Editing an antibody against the UPF0102 protein EPN94_02180

The surface this antibody covers has two parts: a short loop carrying a proline and an isoleucine, and a nearby helix that mixes greasy and polar side chains. Both belong to the target, UPF0102 protein EPN94_02180 from Nitrospirota.

Target sequence: MRRMKLIGSKGEDLAAEFLKKKGYKIISRNYKTPIGEVDIIAEDKDTIVFVEVKTRSNNSFGYPFEAVGSRKQHKLKNLALFYMKQRKKDLAVRFDVLSIHISEDKKEIEHIMDAFEV

Starting antibody Fv: VH: QVQLVQSGAEVKKPGASVKVSCKASGYNFDLNLVNWVRQAPGQGLEWMGWILPFLGITNYAQKVQGRVTMTADTSTSTAYMDLRSLRSDDTAVYYCARFNFANDGGYEQKIDVWGQGTTVTVSS VL: DIVMTQTPLSLSVTPGQPASISCKSSQSLLDTNGDSDLYWYLQKPGQPPQLLIYEASKRASGVPDRFSGSGSGTDFTLKISRVEAEDVGIYYCMQSFKEPYTFGQGTKVEIK

The two are predicted to dock like this:
Amino acid sequence: MRRMKLIGSKGEDLAAEFLKKKGYKIISRNYKTPIGEVDIIAEDKDTIVFVEVKTRSNNSFGYPFEAVGSRKQHKLKNLALFYMKQRKKDLAVRFDVLSIHISEDKKEIEHIMDAFEV
Amino acid sequence: QVQLVQSGAEVKKPGASVKVSCKASGYNFDLNLVNWVRQAPGQGLEWMGWILPFLGITNYAQKVQGRVTMTADTSTSTAYMDLRSLRSDDTAVYYCARFNFANDGGYEQKIDVWGQGTTVTVSS
Amino acid sequence: DIVMTQTPLSLSVTPGQPASISCKSSQSLLDTNGDSDLYWYLQKPGQPPQLLIYEASKRASGVPDRFSGSGSGTDFTLKISRVEAEDVGIYYCMQSFKEPYTFGQGTKVEIK
Repeated sequence: MRRMKLIGSKGEDLAAEFLKKKGYKIISRNYKTPIGEVDIIAEDKDTIVFVEVKTRSNNSFGYPFEAVGSRKQHKLKNLALFYMKQRKKDLAVRFDVLSIHISEDKKEIEHIMDAFEV
Repeated sequence: QVQLVQSGAEVKKPGASVKVSCKASGYNFDLNLVNWVRQAPGQGLEWMGWILPFLGITNYAQKVQGRVTMTADTSTSTAYMDLRSLRSDDTAVYYCARFNFANDGGYEQKIDVWGQGTTVTVSS
Repeated sequence: DIVMTQTPLSLSVTPGQPASISCKSSQSLLDTNGDSDLYWYLQKPGQPPQLLIYEASKRASGVPDRFSGSGSGTDFTLKISRVEAEDVGIYYCMQSFKEPYTFGQGTKVEIK
């Protein structure tokens, strides 16, 4: 059974297009289960990539790399373990963050690959 | 085919604990949640929490947080609910129920199969 | 907690006649995929609950087509087009949108 995506955020749409341009295959968006959720699941060659999307919409001094706290990281790791078990394969897995920073005169996308360890 | 078979009735005194078992068969026990739901005499249904057997992840209703422990033994496909510090208002039928969400895609998630229930009576 | 309110709490129905049960939630059950995380169960006398409807309108396997669910968001209805003797019991709605999962009070359906 395939999960259907009905609603995506503007930032998630930008993230999906960015990943597609990088040659990733989008597997799922807004993947939710009782044990966790992730914005995008993608495939980069033989690697399953769990992607969190963070959007910031003003000039700020903060850095976007602080996008995913330890509790969310733990949930994402559990979700990946569940995903791998469900597929009955020992898949290569990676966790990425896409930070989309919108200012008055530009939009910047920062792709933080392998943002945290499994 | 899919079955959840629970342990037998229990009579307990206030302050004691009870451990109810729920043996699963006919499906992938490891990847599907086991919910626990209770029903006091003449009353409606009250959700107590769930466990994911594969990872041992639990989520408890706030009302029973601190008094309940849910565990699972994947080698025997058996889930357990341990309720401590029993009170007379814990008198109920306790059900286990499968949350079926472990399939490719996970699109049709539902609590579909229930155990037969375990009556727990707490009286002094 | 999401409060689930069922009406009526009791129905007495002539065999072969329709029955309708309402369930209202205190907040929307609509998820980001457009599904409503609402269930209908029947608990026959002396039995555990059995699933009739999931995602507000989808019949579970083996459930007769005289049972239908409708509604979205906060307002839901279970309809039985022709009540039969085997349909006697207590009907519950339940939501799994947000923990704790919560049930309506139940609607007792009897044959008169």

HC and LC mark the antibody's heavy and light chains, each numbered sequentially rather than by an antibody scheme. Every structure and binding effect here comes from computation, not measurement. Each mutant is made from the best design so far, the incumbent, and compared with it.

What does LC D37->K do, at a CDR-L1 aspartate with no steady target contact?

Result: Predicted affinity rises, and this mutant becomes the incumbent. The lysine makes no steady contact either, but the pose shifts: HC F101 gains packing against target K32, while HC F99 leaves target P34. The benefit is probably indirect.

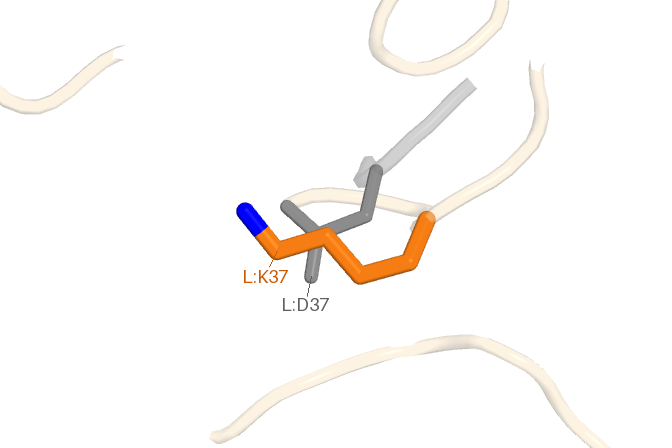
LC D37->K, with the old side chain gray and the new one orange; target residues, blue in close-ups, are too distant to appear here. Throughout, dashed lines are the polar contacts of just the one model drawn; the text counts only contacts that most of the models share.

What happens when HC F54->G removes a CDR-H2 ring that rests on target L81 and K85?

Result: Predicted affinity holds level, so the incumbent stays. Glycine only grazes target K85, and HC D30 loses its salt bridge to that lysine. HC L55 trades target N78 for F82, which may compensate.

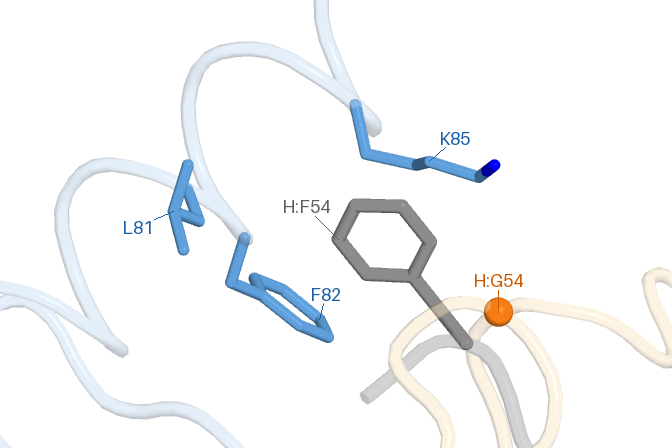
HC F54->G beside target L81, F82 and K85.

Does HC Q109->E matter, where a CDR-H3 glutamine brushes target T33?

Result: There is little change in predicted affinity, and the edit is dropped. The glutamate finds no steady partner on the target.

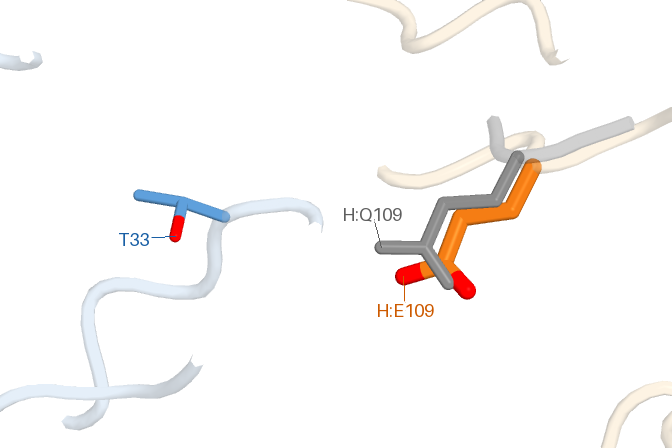
HC Q109->E with target T33.

What about HC N28->D, at a CDR-H1 asparagine with no lasting target contact?

Result: Predicted affinity is about the same, and the incumbent stands. Aspartate does not engage the target either.

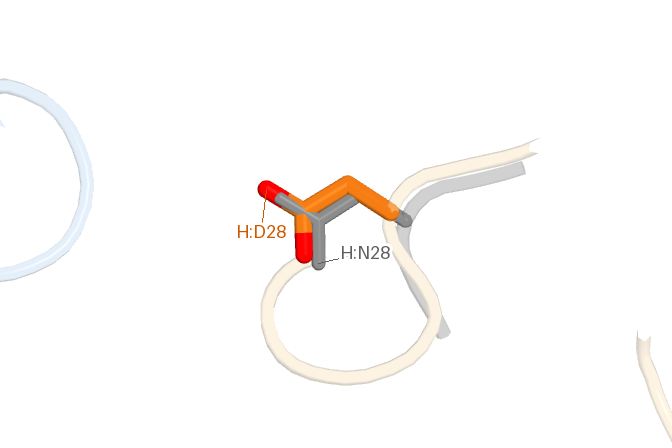
HC N28->D, with no target residue close enough to draw.

How does HC L33->R/I57->W/F101->L fare? In the incumbent, HC L33 in CDR-H1 touches target P34, HC I57 in CDR-H2 touches target I35 and N78, and HC F101 in CDR-H3 lies along target K32, T33 and P34.

Result: Predicted affinity falls sharply, and the mutant is discarded. It cannot be placed reliably on the target, so its contacts are unknown. Putting a charge against a nonpolar proline is a plausible cause, but the bulky tryptophan or the lost phenyl ring could also be responsible.

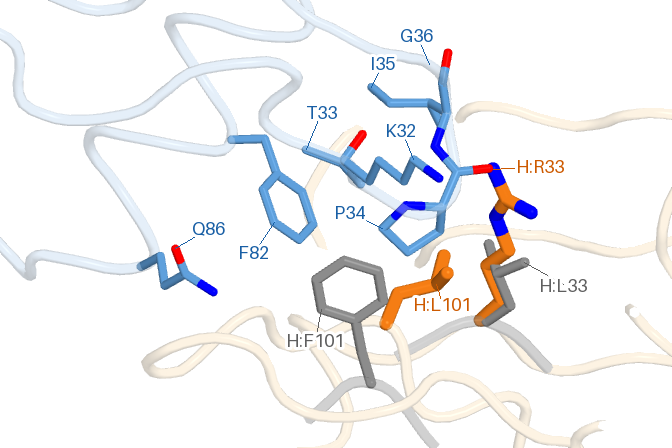
HC L33->R/F101->L laid onto the earlier pose, with target residues including K32, P34, I35 and F82.

What follows from HC L31->I/F54->W/D104->E/Y107->D? HC L31 in CDR-H1 meets target F82, K85 and Q86, and HC F54 meets target L81 and K85. In CDR-H3, D104 has no steady contact and Y107 leans on target K32.

Result: Predicted affinity falls, and none of the edits is kept. Isoleucine and tryptophan retain the old partners, glutamate forms a salt bridge with target R87, and aspartate loses contact. The pose shifts, adding contacts with target P34 and Q86, but HC L52 leaves target F82 and HC F101 leaves target K32. The lost packing may outweigh the gains.

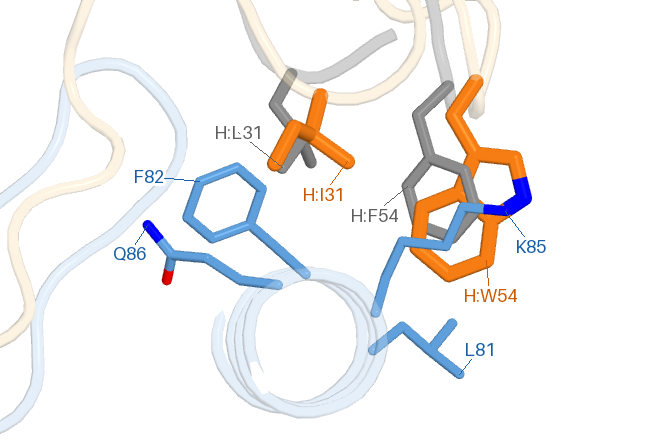
HC L31->I/F54->W against target L81, F82, K85 and Q86.

What does LC N33->T change, where a CDR-L1 asparagine just reaches target K32?

Result: Predicted affinity hardly moves, leaving the incumbent in place. Threonine has no steady contact, suggesting that the asparagine's light touch contributes little.

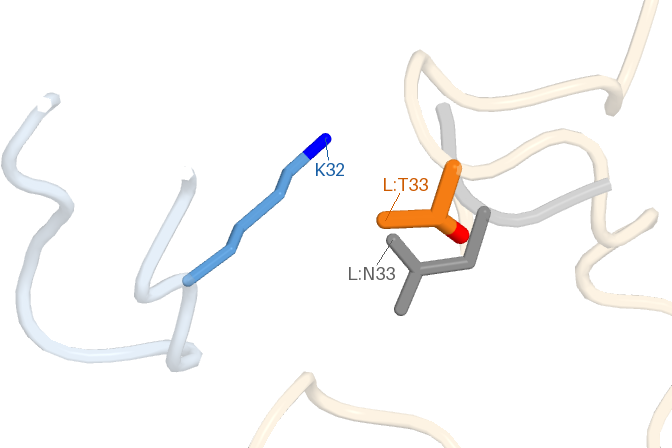
LC N33->T near target K32.

HC D30 in CDR-H1 lies against target K85 and forms a salt bridge with it. What if HC D30->E lengthens the acid?

Result: With predicted affinity essentially unchanged, the edit is set aside. Glutamate loses the packing but keeps the salt bridge, so either acid seems to serve.

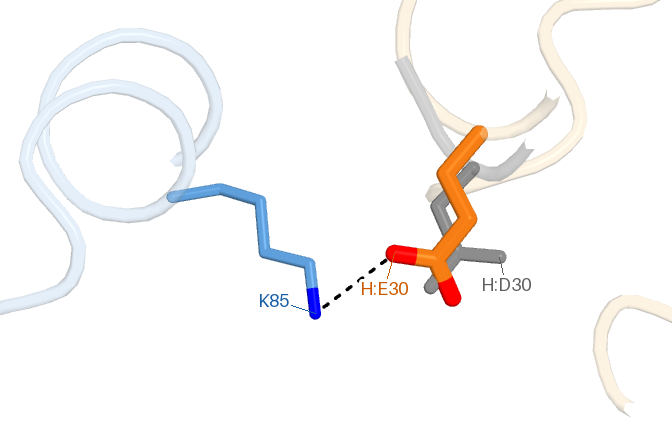
HC D30->E with target K85.

How does the target take HC L33->F/HC W50->Y/LC T32->K? The leucine sits on target P34, the CDR-H2 tryptophan sits on target I35, and the CDR-L1 threonine hydrogen-bonds to target K32.

Result: Predicted affinity falls, and the incumbent remains. Phenylalanine covers target P34 and I35, but tyrosine has no steady contact. Lysine gives up the hydrogen bond for a salt bridge to target E37. Losing the broad tryptophan ring or the hydrogen bond could be costly, though no edit is tested alone.

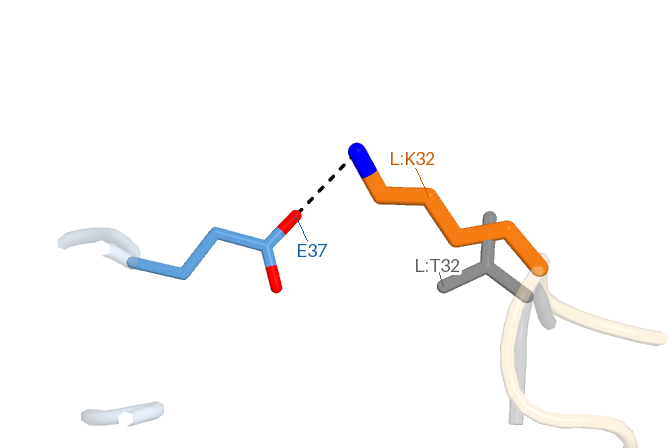
LC T32->K near target E37, with the old binder laid onto the new pose.

What comes of HC F54->G/HC A102->Q/LC T32->S? The phenylalanine rests on target L81 and K85, the CDR-H3 alanine has no steady contact, and the threonine hydrogen-bonds to target K32.

Result: Predicted affinity rises, and all three edits enter the incumbent. Glycine skims target K85, glutamine finds no steady partner, and serine brushes target K5 and K32. HC L55 again moves from target N78 to F82. Since the glycine edit is neutral alone, the others probably contribute, but the contacts do not show how.

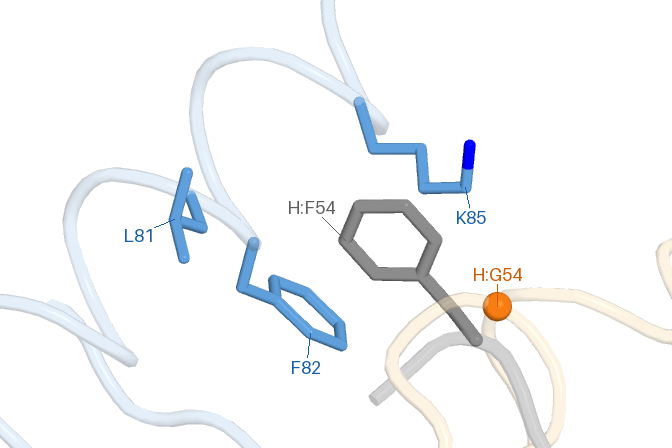
HC F54->G with target L81, F82 and K85.

What about HC F99->L/HC Q109->E/LC N33->T/LC K37->Y? Of these CDR-H3 and CDR-L1 residues, only LC N33 now has a steady contact, a hydrogen bond to target K32.

Result: The mutant takes over as incumbent, with a rise in predicted affinity. In a shifted pose, HC L99 packs against target P34 and HC E109 grazes it. LC T33 keeps the hydrogen bond and lies against target N30 and K32, while LC Y37 lightly touches that lysine. LC D31 and D35 both gain salt bridges to target K32, although LC D31 also nears the like charge of target E37.

Removing the positive LC K37 may help this acidic loop gather around the target's lysine. That remains an inference, since the edits arrive together, and two of them were neutral alone in an earlier incumbent.

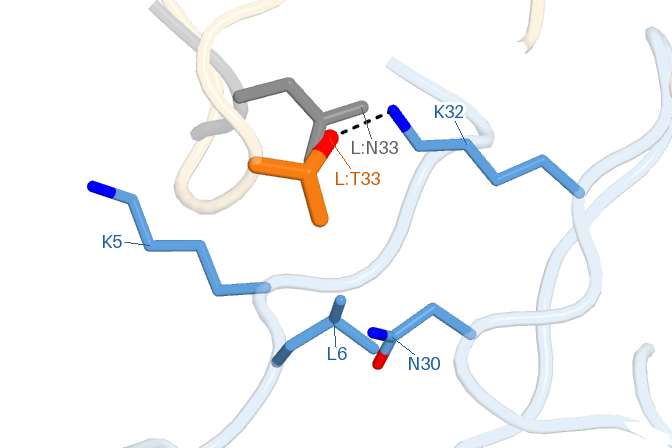
LC N33->T among target K5, L6, N30 and K32.

Now that HC D30 only skims target K85, what does HC D30->E do?

Result: Predicted affinity stays level, and the aspartate is retained. Glutamate restores the salt bridge, while LC Y37 gains a hydrogen bond to target K32 and LC T33 loses its packing there. Ion pairs often barely repay the cost of shedding water, which may apply here.

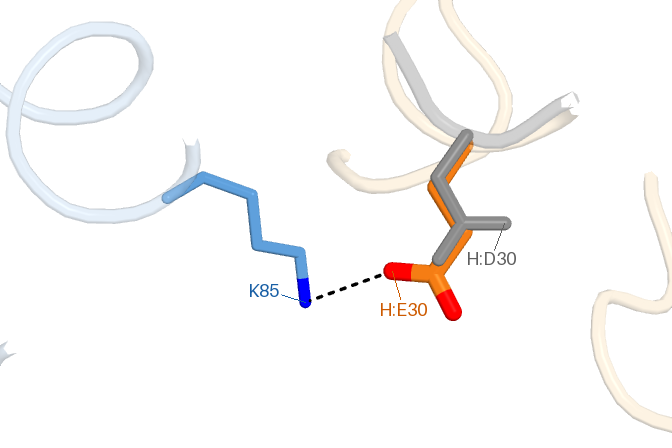
HC D30->E beside target K85.

What is the effect of HC Y107->F/LC D31->F/LC K98->L? The tyrosine lies on target K32 and T33 and hydrogen-bonds to the latter's backbone. The aspartate pairs with target K32 near E37, and the CDR-L3 lysine touches target M1.

Result: A fall in predicted affinity rules this mutant out. HC F107 keeps only target K32, LC F31 spreads over target R3, M4, L6, K32 and E37, and LC L98 meets target R2. The wider packing apparently fails to replace the lost salt bridge and hydrogen bond.

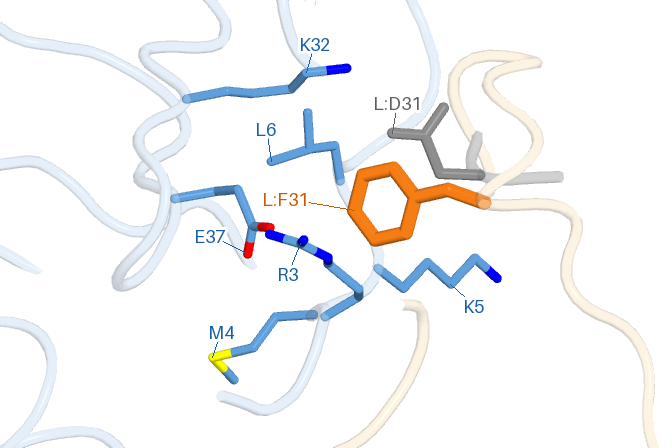
LC D31->F with target R3, M4, K5, L6, K32 and E37.

How does HC N59->Q/HC F101->Y/HC E109->L/LC Y37->D compare? HC N59 in CDR-H2 has no steady contact, and HC F101 spans target P34 and F82. HC E109 and LC Y37 just reach target P34 and K32, respectively.

Result: Predicted affinity falls, so the incumbent holds. HC Y101 adds packing on target K32 and T33 and a hydrogen bond to the K32 backbone, and HC L109 settles on target P34. HC Q59 and LC D37 have no steady partner. Meanwhile, HC L99 leaves target P34, LC T33 leaves target N30, and LC D31 is no longer close to target E37. The return of aspartate at LC 37 is a suspect, given the first mutant, but the contacts do not settle it.

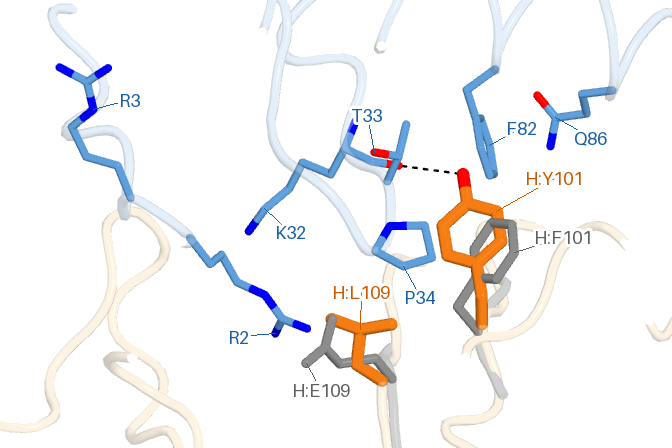
HC F101->Y/E109->L with target residues including K32, T33, P34 and F82.

Does HC N28->D behave differently in this incumbent, where the asparagine still lacks a steady contact?

Result: Predicted affinity is again flat, and the edit is left behind. Aspartate remains unengaged. At target K32, LC Y37 gains a hydrogen bond as LC T33 loses packing, perhaps an even trade.

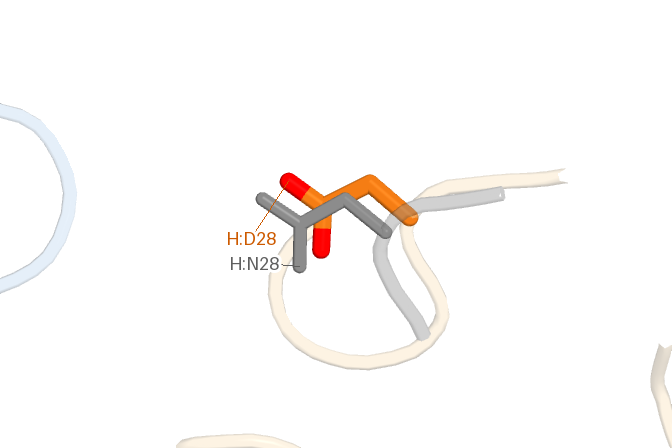
HC N28->D, with no target residue in drawing range.

What happens with HC D30->E/HC I57->L/LC K58->N? The aspartate grazes target K85, the isoleucine rests on target N78, and the CDR-L2 lysine has no steady contact.

Result: The incumbent stays, as predicted affinity is much the same. The pose shifts, glutamate bridges to target K85, leucine keeps target N78, and asparagine has no steady partner. The similar chemistry of the heavy-chain replacements may explain the tie.

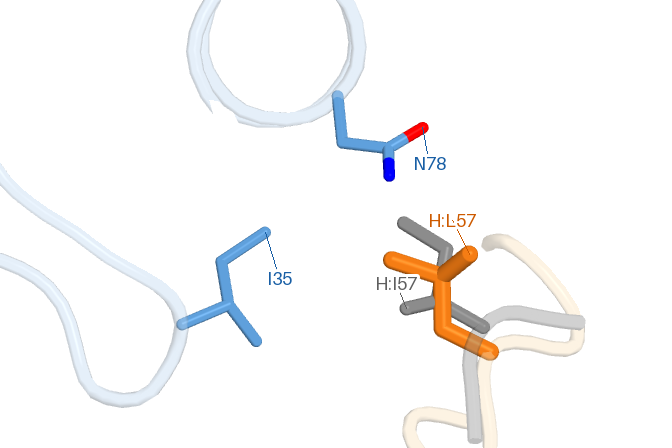
HC I57->L with target I35 and N78.

The best design overall is the eleventh mutant, with a confidently modelled interface and predicted affinity far above the start. It carries HC F54->G/F99->L/A102->Q/Q109->E and LC T32->S/N33->T/D37->Y.

Final design: VH: QVQLVQSGAEVKKPGASVKVSCKASGYNFDLNLVNWVRQAPGQGLEWMGWILPGLGITNYAQKVQGRVTMTADTSTSTAYMDLRSLRSDDTAVYYCARLNFQNDGGYEEKIDVWGQGTTVTVSS VL: DIVMTQTPLSLSVTPGQPASISCKSSQSLLDSTGDSYLYWYLQKPGQPPQLLIYEASKRASGVPDRFSGSGSGTDFTLKISRVEAEDVGIYYCMQSFKEPYTFGQGTKVEIK

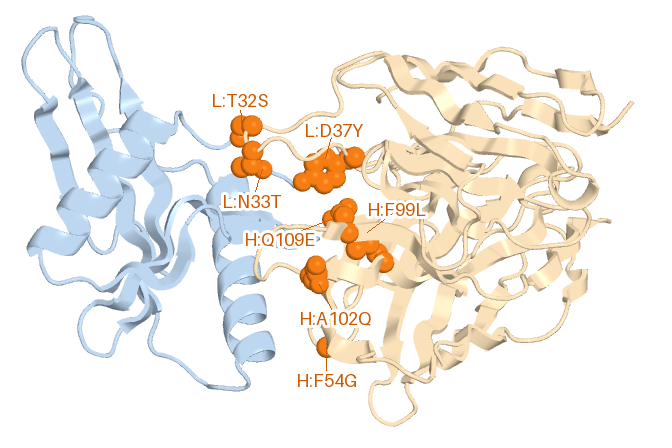
The final complex, with the target pale blue, the binder pale orange and side chains that differ from the start as orange spheres.

The predictions favor a nonpolar heavy-chain surface over the target's loop and helix. HC L33, L99 and F101 cover target P34, and HC W50 and L52 cover target I35. HC L31, L52, L55 and F101 gather around target F82, while HC I57 meets target N78. A ring at HC 54 appears dispensable.

Around target K32, they favor acids and hydrogen-bonding groups: salt bridges from LC D31 and D35, a hydrogen bond from LC T33, and hydrogen bonds from HC N103 and Y107 to the target backbone at K32 and T33. A salt bridge to target K85 brings little predicted gain.

The warnings come mostly from combined edits, so they are tentative. The predictions argue against charge or extra bulk at HC 33, shrinking HC W50 or F101, replacing HC Y107, placing aspartate at LC 37, and trading the polar partners of target K32 for more hydrophobic contact.